Q: Which surface of the target, an Arm DNA-binding domain-containing protein from Campylobacterales, does this nanobody cover?

Target: MARTIAPLTNIEIKSAKSKEKDYKLFDGGGLFILVVKSGGKRWRLKYRFNNKEKVLSIGTYPVLSLKDAREIRDNYKNLIAKGIDPIEQKK

Starting nanobody: QVQLVEYGGGSVQAGGYLRLSCVASGSTSDIYFMGWYRQAPGKERELVASIFSFGGIFYADSVKGRFTISRDNAKNTVYLQMNSLKPEDTAVYYCAALLFSNPDVAYWGQGTQVTVSS

Modelled complex:
């Protein structure tokens, strides 16, 4: 069952512990943080472009804060709405 | 791969100002994010300000209205203008960068000391 997306909090992200398997915490709008079993926390953006689902790597927590990750998500979603694939932004 | 070098740290009295520079070299066209961080003794490193290649700028609440981040792409340099400095701003300031090609890997400078005395 897809969860109703409550926005993440800084405390939730900071306190997240690694588990036996990688797992995801979702902020909404396709943004999630991947908690890697080795202990890392990595920002990802899931989106669709030309009928293909894609996942873009954004960066690492805490180098990118929750606020930073949301800004990137919003910027990339604007590009997608204009028909620009974020992966192709750097050429 | 990039190398980052911070400049502009020093000692200043409360109410003063400093301007930090972070000069990037290497694969600088691949940089999509640069940020300033600081770490006071006994504390965790914290984000101060950041700037994205697409123009987005963010500030920590504790520095809003006092600090300004800016970028000079011709010089591959990001600046942090620090005004109205307080003793609480005393820390080692670090520059970090993320590259579009592998943003899971962060690049860090060596840090520059900022000391604000009352």
């Amino acid at each position: 069952m897809a969860r109703t997306i409550a926005p993440l909090t800084n405390i939730e992200i900071k306190s997240a512990k690694s588990k036996e398997k990688d797992y995801k915490l979702f902020d909404g709008g396709g943004l999630f943080i991947l908690v890697v079993k080795s202990g890392g926390k990595r920002w990802r953006l899931k989106y669709r472009f030309n009928n293909k689902e894609k996942v873009l790597s954004i960066g690492t927590y805490p180098v990118l804060s929750l606020k930073d990750a949301r800004e990137i998500r919003d910027n990339y979603k604007n590009l997608i709405a204009k028909g620009i694939d974020p992966i192709e932004q750097k050429k | 791969q990039v190398q980052l070098v911070e400049y502009g740290g020093g000692s200043v009295q409360a109410g003063g100002y400093l301007r930090l520079s972070c000069v990037a070299s290497g694969s600088t066209s691949d940089i999509y994010f640069m940020g300033w961080y600081r770490q006071a003794p006994g504390k965790e490193r914290e984000l101060v300000a950041s700037i994205f290649s697409f123009g987005g700028i963010f500030y920590a609440d504790s520095v809003k209205g006092r600090f300004t981040i800016s970028r000079d792409n011709a010089k591959n340099t990001v600046y942090l203008q620090m005004n109205s400095l307080k003793p609480e701003d005393t820390a080692v300031y670090y520059c970090a960068a993320l590259l579009f090609s592998n943003p899971d890997v962060a690049y860090w400078g060596q840090g520059t000391q900022v000391t604000v005395s009352s």

A: It covers a loop bearing Val63 and Leu64, a strand around Ile58 with Arg42 and Arg44 nearby, and a helical face from Lys67 to Asn75. Numbering is sequential along each chain, with no antibody scheme. All structures and binding effects here come from computation, not experiment.

Q: The first round changes the binder's CDR2 with Phe54Thr/Phe58Leu. Phe54 lies against the target's Asn75, and Phe58 against Lys67 and Glu71. What happens?

A: The score is about level, so the parent sequence, the best design so far, stays. Thr54 has no steady contact, while Leu58 meets Lys67 and Asp68. Losses and gains may cancel.

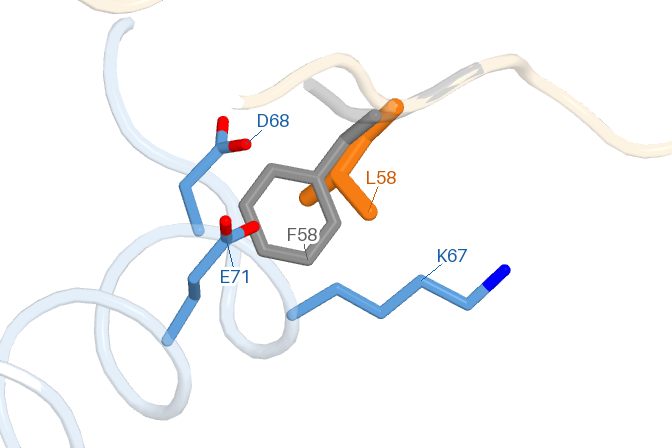
Phe58Leu beside Lys67, Asp68 and Glu71, with the old side chain gray, the new one orange and target residues blue. The close-ups each come from a single predicted structure, whose polar contacts are dashed; the description keeps to bonds found in a majority of the models.

Q: And Phe52Val/Phe58Leu? Here the binder's Phe52, also in CDR2, gives way, and it touches the target's Leu64, Asp68 and Ile72.

A: This is superior by the score and becomes the parent sequence. Val52 keeps only Ile72, and Leu58 again meets Lys67 and Asp68. The binder's Phe33 now reaches Asp68, and its Phe54 reaches Tyr76. Smaller side chains may let their neighbours settle against the helix, though neither change is tested alone.

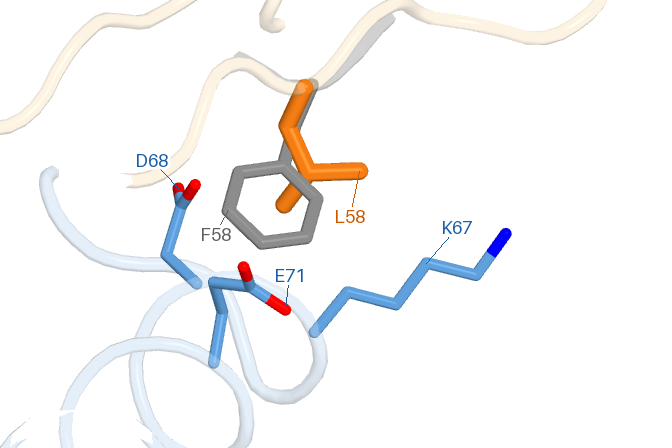
Phe58Leu with the target's Lys67, Asp68 and Glu71.

Q: What about Phe54Trp/Asp104Asn? Phe54 rests on the target's Asn75 and Tyr76, and Asp104 in CDR3 forms salt bridges with Arg42 and Arg44.

A: The score hardly moves, and neither change is kept. Trp54 adds contact with Ile72 and a hydrogen bond to Glu71. Asn104 still touches Arg42 but, being neutral, loses the salt bridges. One change may offset the other.

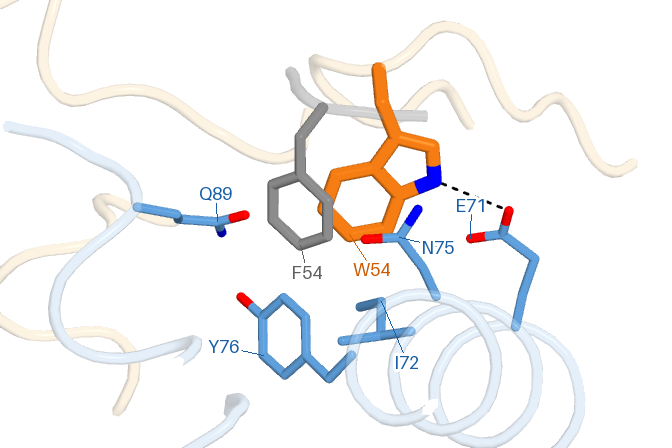
Phe54Trp among the target's Glu71, Ile72, Asn75 and Tyr76.

Q: Next is Phe33Leu/Pro103Leu. Phe33 in CDR1 covers the target's Val63, Leu64 and Asp68, and Pro103 in CDR3 sits on Ser57 and Ile58.

A: By the score it is far inferior. Leu33 only grazes Val63 and Leu64. Leu103 keeps the strand contacts and adds a backbone hydrogen bond with Thr60. Thinner coverage of the target loop and loss of proline's rigidity could both contribute.

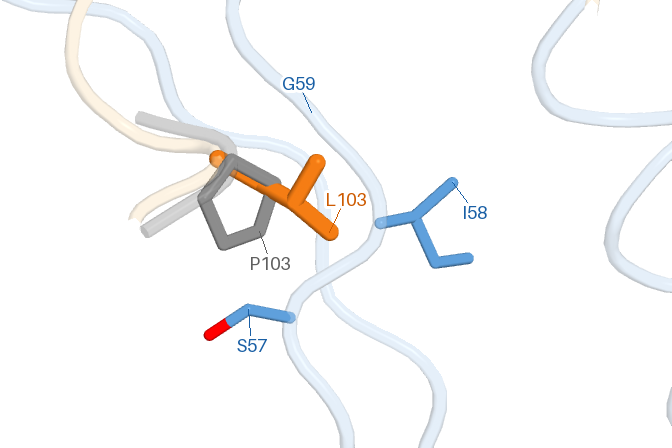
Pro103Leu beside the target's Ser57, Ile58 and Gly59.

Q: How does Phe33Leu/Leu98Ile fare? Leu98 in CDR3 shares the target's Val63 and Leu64 with Phe33.

A: It is inferior by the score. Leu33 holds only Leu64, and Ile98 only Val63. This hydrophobic patch probably prefers the overlapping coverage of the original pair.

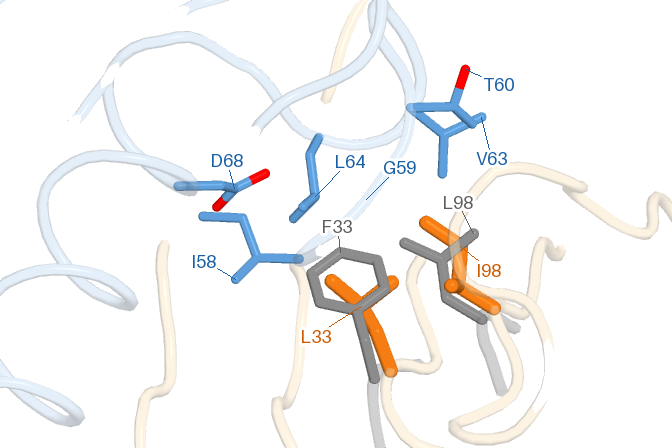
Leu98Ile and Phe33Leu around the target's Val63, Leu64 and Asp68.

Q: Then Phe33Tyr/Leu58Ile, where Phe33 spans Val63, Leu64 and Asp68 of the target, and Leu58 touches Lys67 and Asp68?

A: The two designs are comparable by the score, so the parent sequence stands. Tyr33 contacts Leu64 and Ile72, and Ile58 contacts Glu71. The binder's Ser50 loses a hydrogen bond to Asp68, while its Phe54 gains Leu79. The contacts seem to be reshuffled without net benefit.

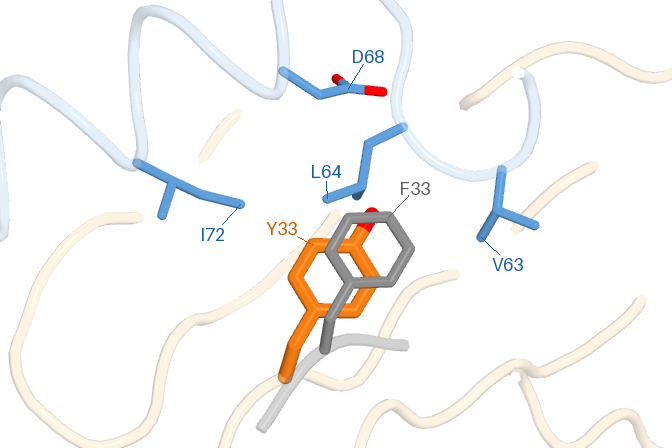
Phe33Tyr with the target's Val63, Leu64, Asp68 and Ile72.

Q: What does Gly55Arg/Asp104Gly do? Gly55 in CDR2 just brushes the target's Asn75, and Asp104 pairs with its two arginines.

A: The variant is far inferior by the score. No reliable pose emerges, so there are no contacts to read. The salt bridges alone seem an unlikely explanation, since the Asn104 variant loses them and stays level. Arginine may crowd CDR2, or glycine may loosen CDR3.

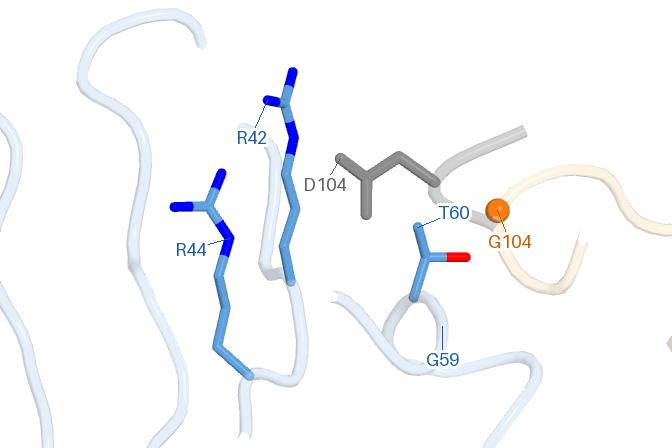
Asp104Gly near the target's Arg42 and Arg44.

Q: This round brings Gly56Asn/Pro103Leu. Gly56 in CDR2 skims the target's Glu71 and Asn75, while Pro103 lies on Ser57 and Ile58.

A: It comes out inferior by the score, by a wide margin. Yet Asn56 hydrogen-bonds to Glu71 and Asn75, and Leu103 again bonds to the Thr60 backbone. The contacts do not explain the drop; loop shape might.

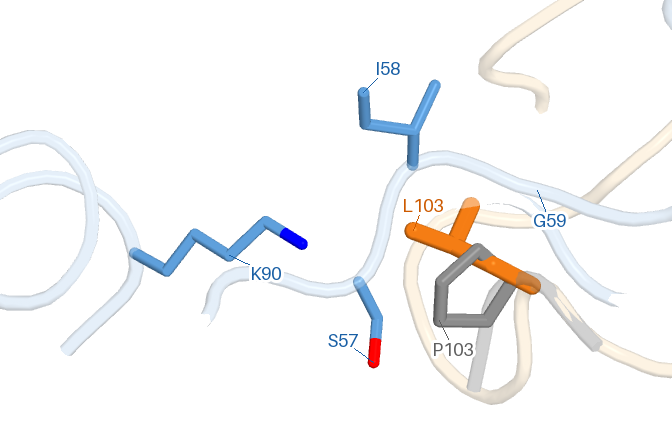
Pro103Leu with the target's Ser57, Ile58, Gly59 and Lys90.

Q: And Gly56Gln/Pro103Ile, replacing the same two residues over the helix and strand?

A: That too is far inferior by the score. Gln56 touches and hydrogen-bonds to the target's Asn75, and Ile103 extends its strand contacts to Gly59. Proline restricts the backbone, so it may hold CDR3 in a shape that extra contacts cannot make up for.

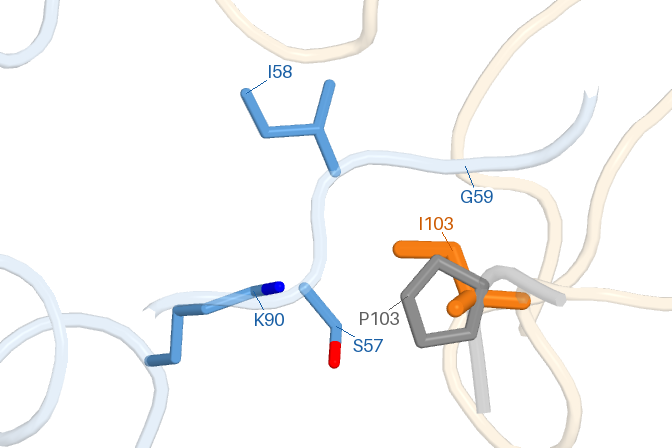
Pro103Ile against the target's Ser57, Ile58 and Gly59.

Q: What of Leu98Met/Phe100Tyr in CDR3? Leu98 contacts the target's Val63 and Leu64, and Phe100 leans on Lys90.

A: The score puts it far below the parent sequence, and the pose shifts. Met98 spreads onto Gly59 and Thr60, while Tyr100 leaves Lys90 and only brushes Ser57. The binder's Tyr32 loses its hydrogen bond to the Ile58 backbone, and its Glu44 loses a salt bridge to Lys14. The new pair may not fit the original orientation.

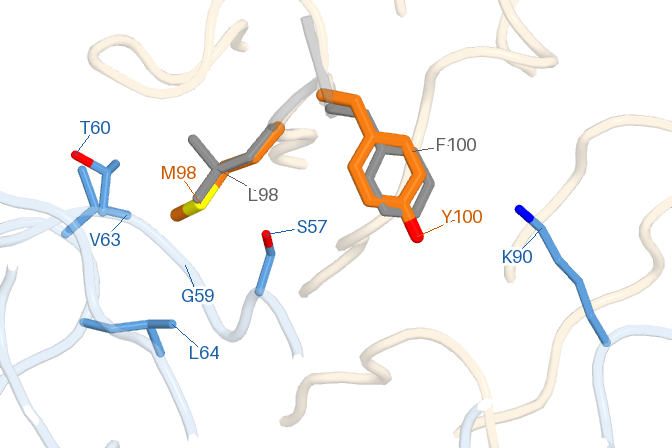
Leu98Met/Phe100Tyr near the target's Ser57, Val63, Leu64 and Lys90, with the old binder laid onto the new pose.

Q: Staying in CDR3, what about Phe100Leu/Val105Thr? Phe100 touches the target's Lys90, and Val105 has no lasting contact.

A: The pair is superior by the score, and both changes enter the parent sequence. Leu100 still lies against Lys90 and adds a backbone hydrogen bond to it, perhaps because a smaller side chain permits a closer approach. Thr105 makes no steady contact, but an indirect contribution remains possible.

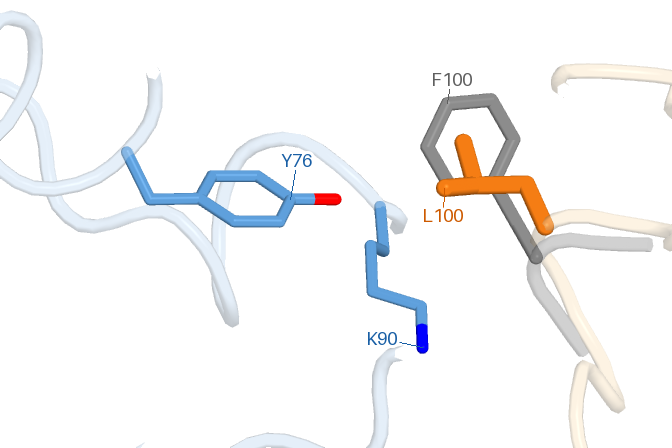
Phe100Leu beside the target's Tyr76 and Lys90.

Q: Now Met34Val/Leu58Asn. Met34 in CDR1 has no steady target contact, and Leu58 meets Lys67 and Asp68.

A: By the score this is superior, and it is carried forward. Asn58 keeps Lys67 and hydrogen-bonds to Asp68 and Glu71. An amide can donate hydrogen bonds to carboxylates, which plausibly suits this charged patch better than leucine. Val34 stays off the target, and its share is unknown.

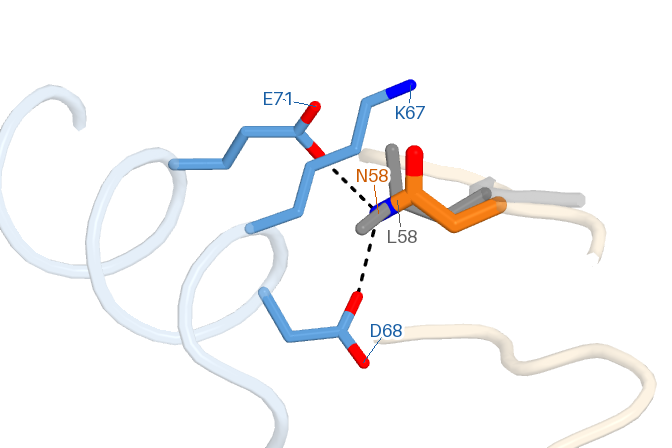
Leu58Asn with the target's Lys67, Asp68 and Glu71.

Q: How about Pro103Val/Ala106Phe? Pro103 rests on the target's Ser57 and Ile58, and Ala106, also in CDR3, on Val63.

A: It proves far inferior by the score. Val103 adds Gly59 and Phe106 adds Leu64, but the binder's Phe33 and Leu98 both lose Val63, and its Asn58 loses the bond to Glu71. The ring may displace its neighbours, on top of any cost of removing proline.

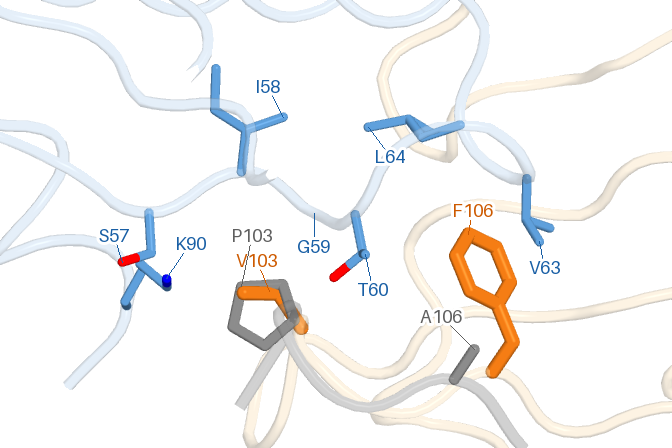
Pro103Val and Ala106Phe along the target's Ser57, Ile58, Gly59, Val63 and Leu64.

Q: And Val52Ile/Pro103Tyr, with Val52 touching the target's Ile72 and Pro103 on the strand?

A: The result is inferior by the score. Ile52 additionally reaches Asp68 and Glu71, and Tyr103 reaches Gly59 and Lys90, but the binder's Leu100 loses its backbone hydrogen bond to Lys90. This again suggests that proline helps position CDR3.

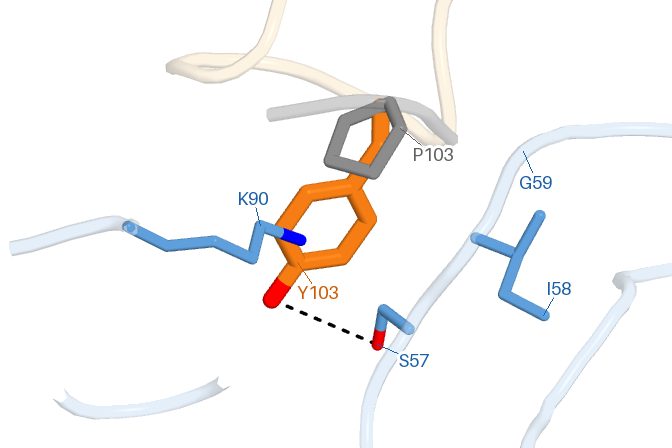
Pro103Tyr beside the target's Ser57, Ile58, Gly59 and Lys90.

Q: What happens with Phe54Tyr/Leu100Met? Phe54 now sits on the target's Ile72 and Asn75, and Leu100 holds Lys90.

A: It is roughly even by the score, and the parent sequence is retained. Both new residues reproduce the old contacts, including the backbone hydrogen bond, although the binder's Tyr32 loses Ile72. These look like close chemical equivalents here.

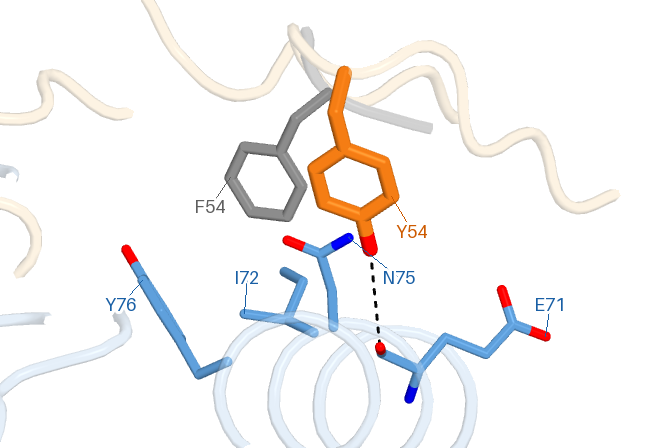
Phe54Tyr with the target's Glu71, Ile72, Asn75 and Tyr76.

Q: Consider Tyr32Phe/Gly56Asn. Tyr32 in CDR1 hydrogen-bonds to the target's Ile58 backbone and touches Ile72, while Gly56 currently has no steady contact.

A: The score is essentially unchanged, so neither is adopted. Phe32, lacking the hydroxyl, loses the bond and only grazes both isoleucines. Asn56 touches Glu71 and hydrogen-bonds to Asn75, possibly compensating. Its tolerance here points toward Pro103Leu as the cause of the earlier drop, though the parent sequence differs.

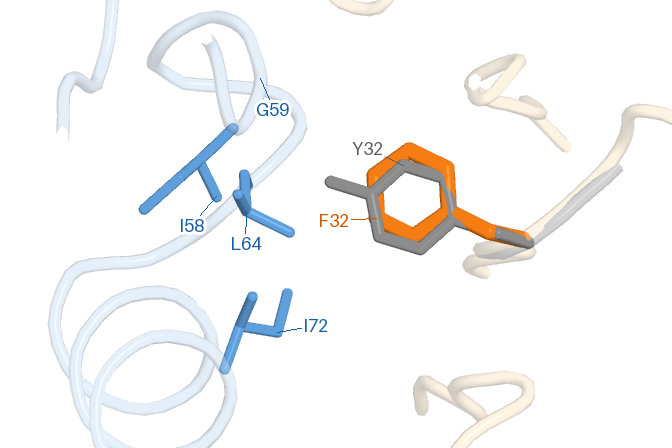
Tyr32Phe near the target's Ile58, Gly59, Leu64 and Ile72.

Q: What follows from Phe54Asp/Asn58Tyr? Phe54 covers the target's Ile72 and Asn75, and Asn58 touches Lys67 while bonding to Asp68 and Glu71.

A: That variant is far inferior by the score. Asp54 hydrogen-bonds to Asn75 but puts a negative charge near Glu71, and Tyr58 keeps only Lys67. Repulsion and the lost hydrogen bonds are both plausible causes.

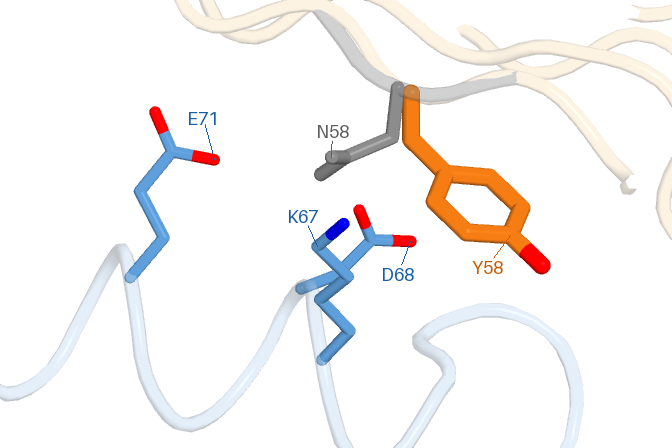
Asn58Tyr beside the target's Lys67, Asp68 and Glu71.

Q: And Ser50Tyr/Leu98Trp? Ser50 in CDR2 hydrogen-bonds to the target's Asp68, and Leu98 lies on Val63 and Leu64.

A: By the score it is far inferior, and no dependable pose is found. Both side chains are much larger than those they replace, so crowding is a reasonable guess, but there are no contacts to confirm it.

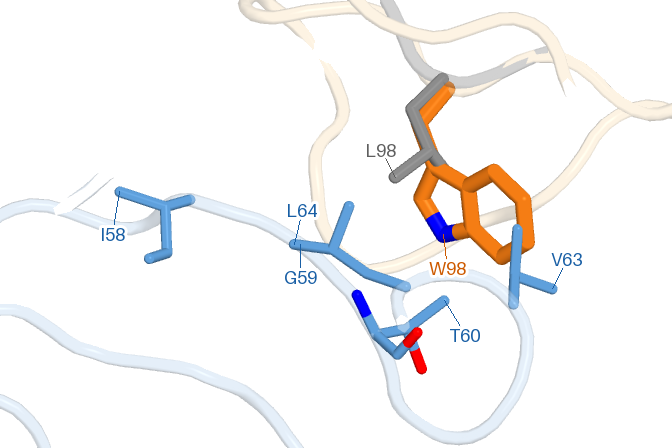
Leu98Trp near the target's Gly59, Thr60, Val63 and Leu64, with the variant laid onto the earlier design's pose.

Q: Which design is best overall?

A: The one carrying Met34Val/Phe52Val/Phe58Asn/Phe100Leu/Val105Thr. It is far superior to the start by the score, with a confidently predicted interface, though whether it really binds is unknown.

Final nanobody: QVQLVEYGGGSVQAGGYLRLSCVASGSTSDIYFVGWYRQAPGKERELVASIVSFGGINYADSVKGRFTISRDNAKNTVYLQMNSLKPEDTAVYYCAALLLSNPDTAYWGQGTQVTVSS

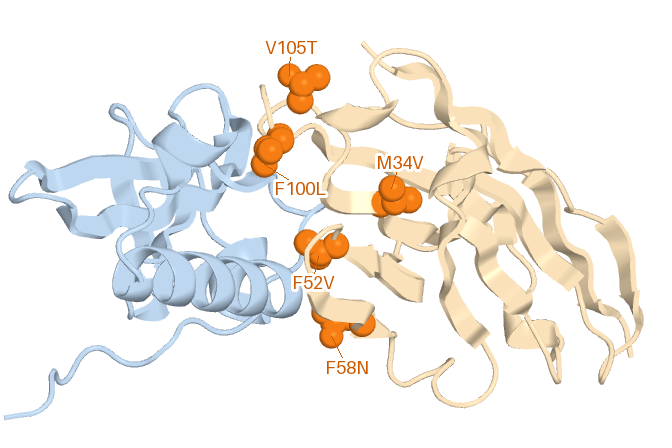
The whole final complex, with the target pale blue, the binder pale orange and side chains that differ from the start as orange spheres.

Q: So what does this target want from a binder?

A: The predictions favor close hydrophobic coverage of its Val63 and Leu64 by the binder's Phe33 and Leu98, with Tyr37, Ala106 and Trp108 also around Val63. Tyrosine appears tolerated at 33.

On the target helix, they favor a compact Val52 against Ile72, an uncharged residue at 54, aromatic in the best design, and hydrogen-bond donors at 50 and 58 facing Asp68 and Glu71.

In CDR3, they favor Pro103 over the strand and leucine or methionine at 100 beside the target's Lys90. The binder's Tyr32 bonds to the Ile58 backbone, and its Asp104 and Glu44 pair with Arg44 and Lys14, though variants without the Tyr32 or Asp104 bonds can stay level.

The predictions disfavor replacing Pro103, shrinking Phe33, adding bulk at 50, 55, 98 or 106, and placing a negative charge near the target's Glu71. Since every change comes paired with another, these preferences are inferences, and extra contacts alone are a poor guide to predicted binding.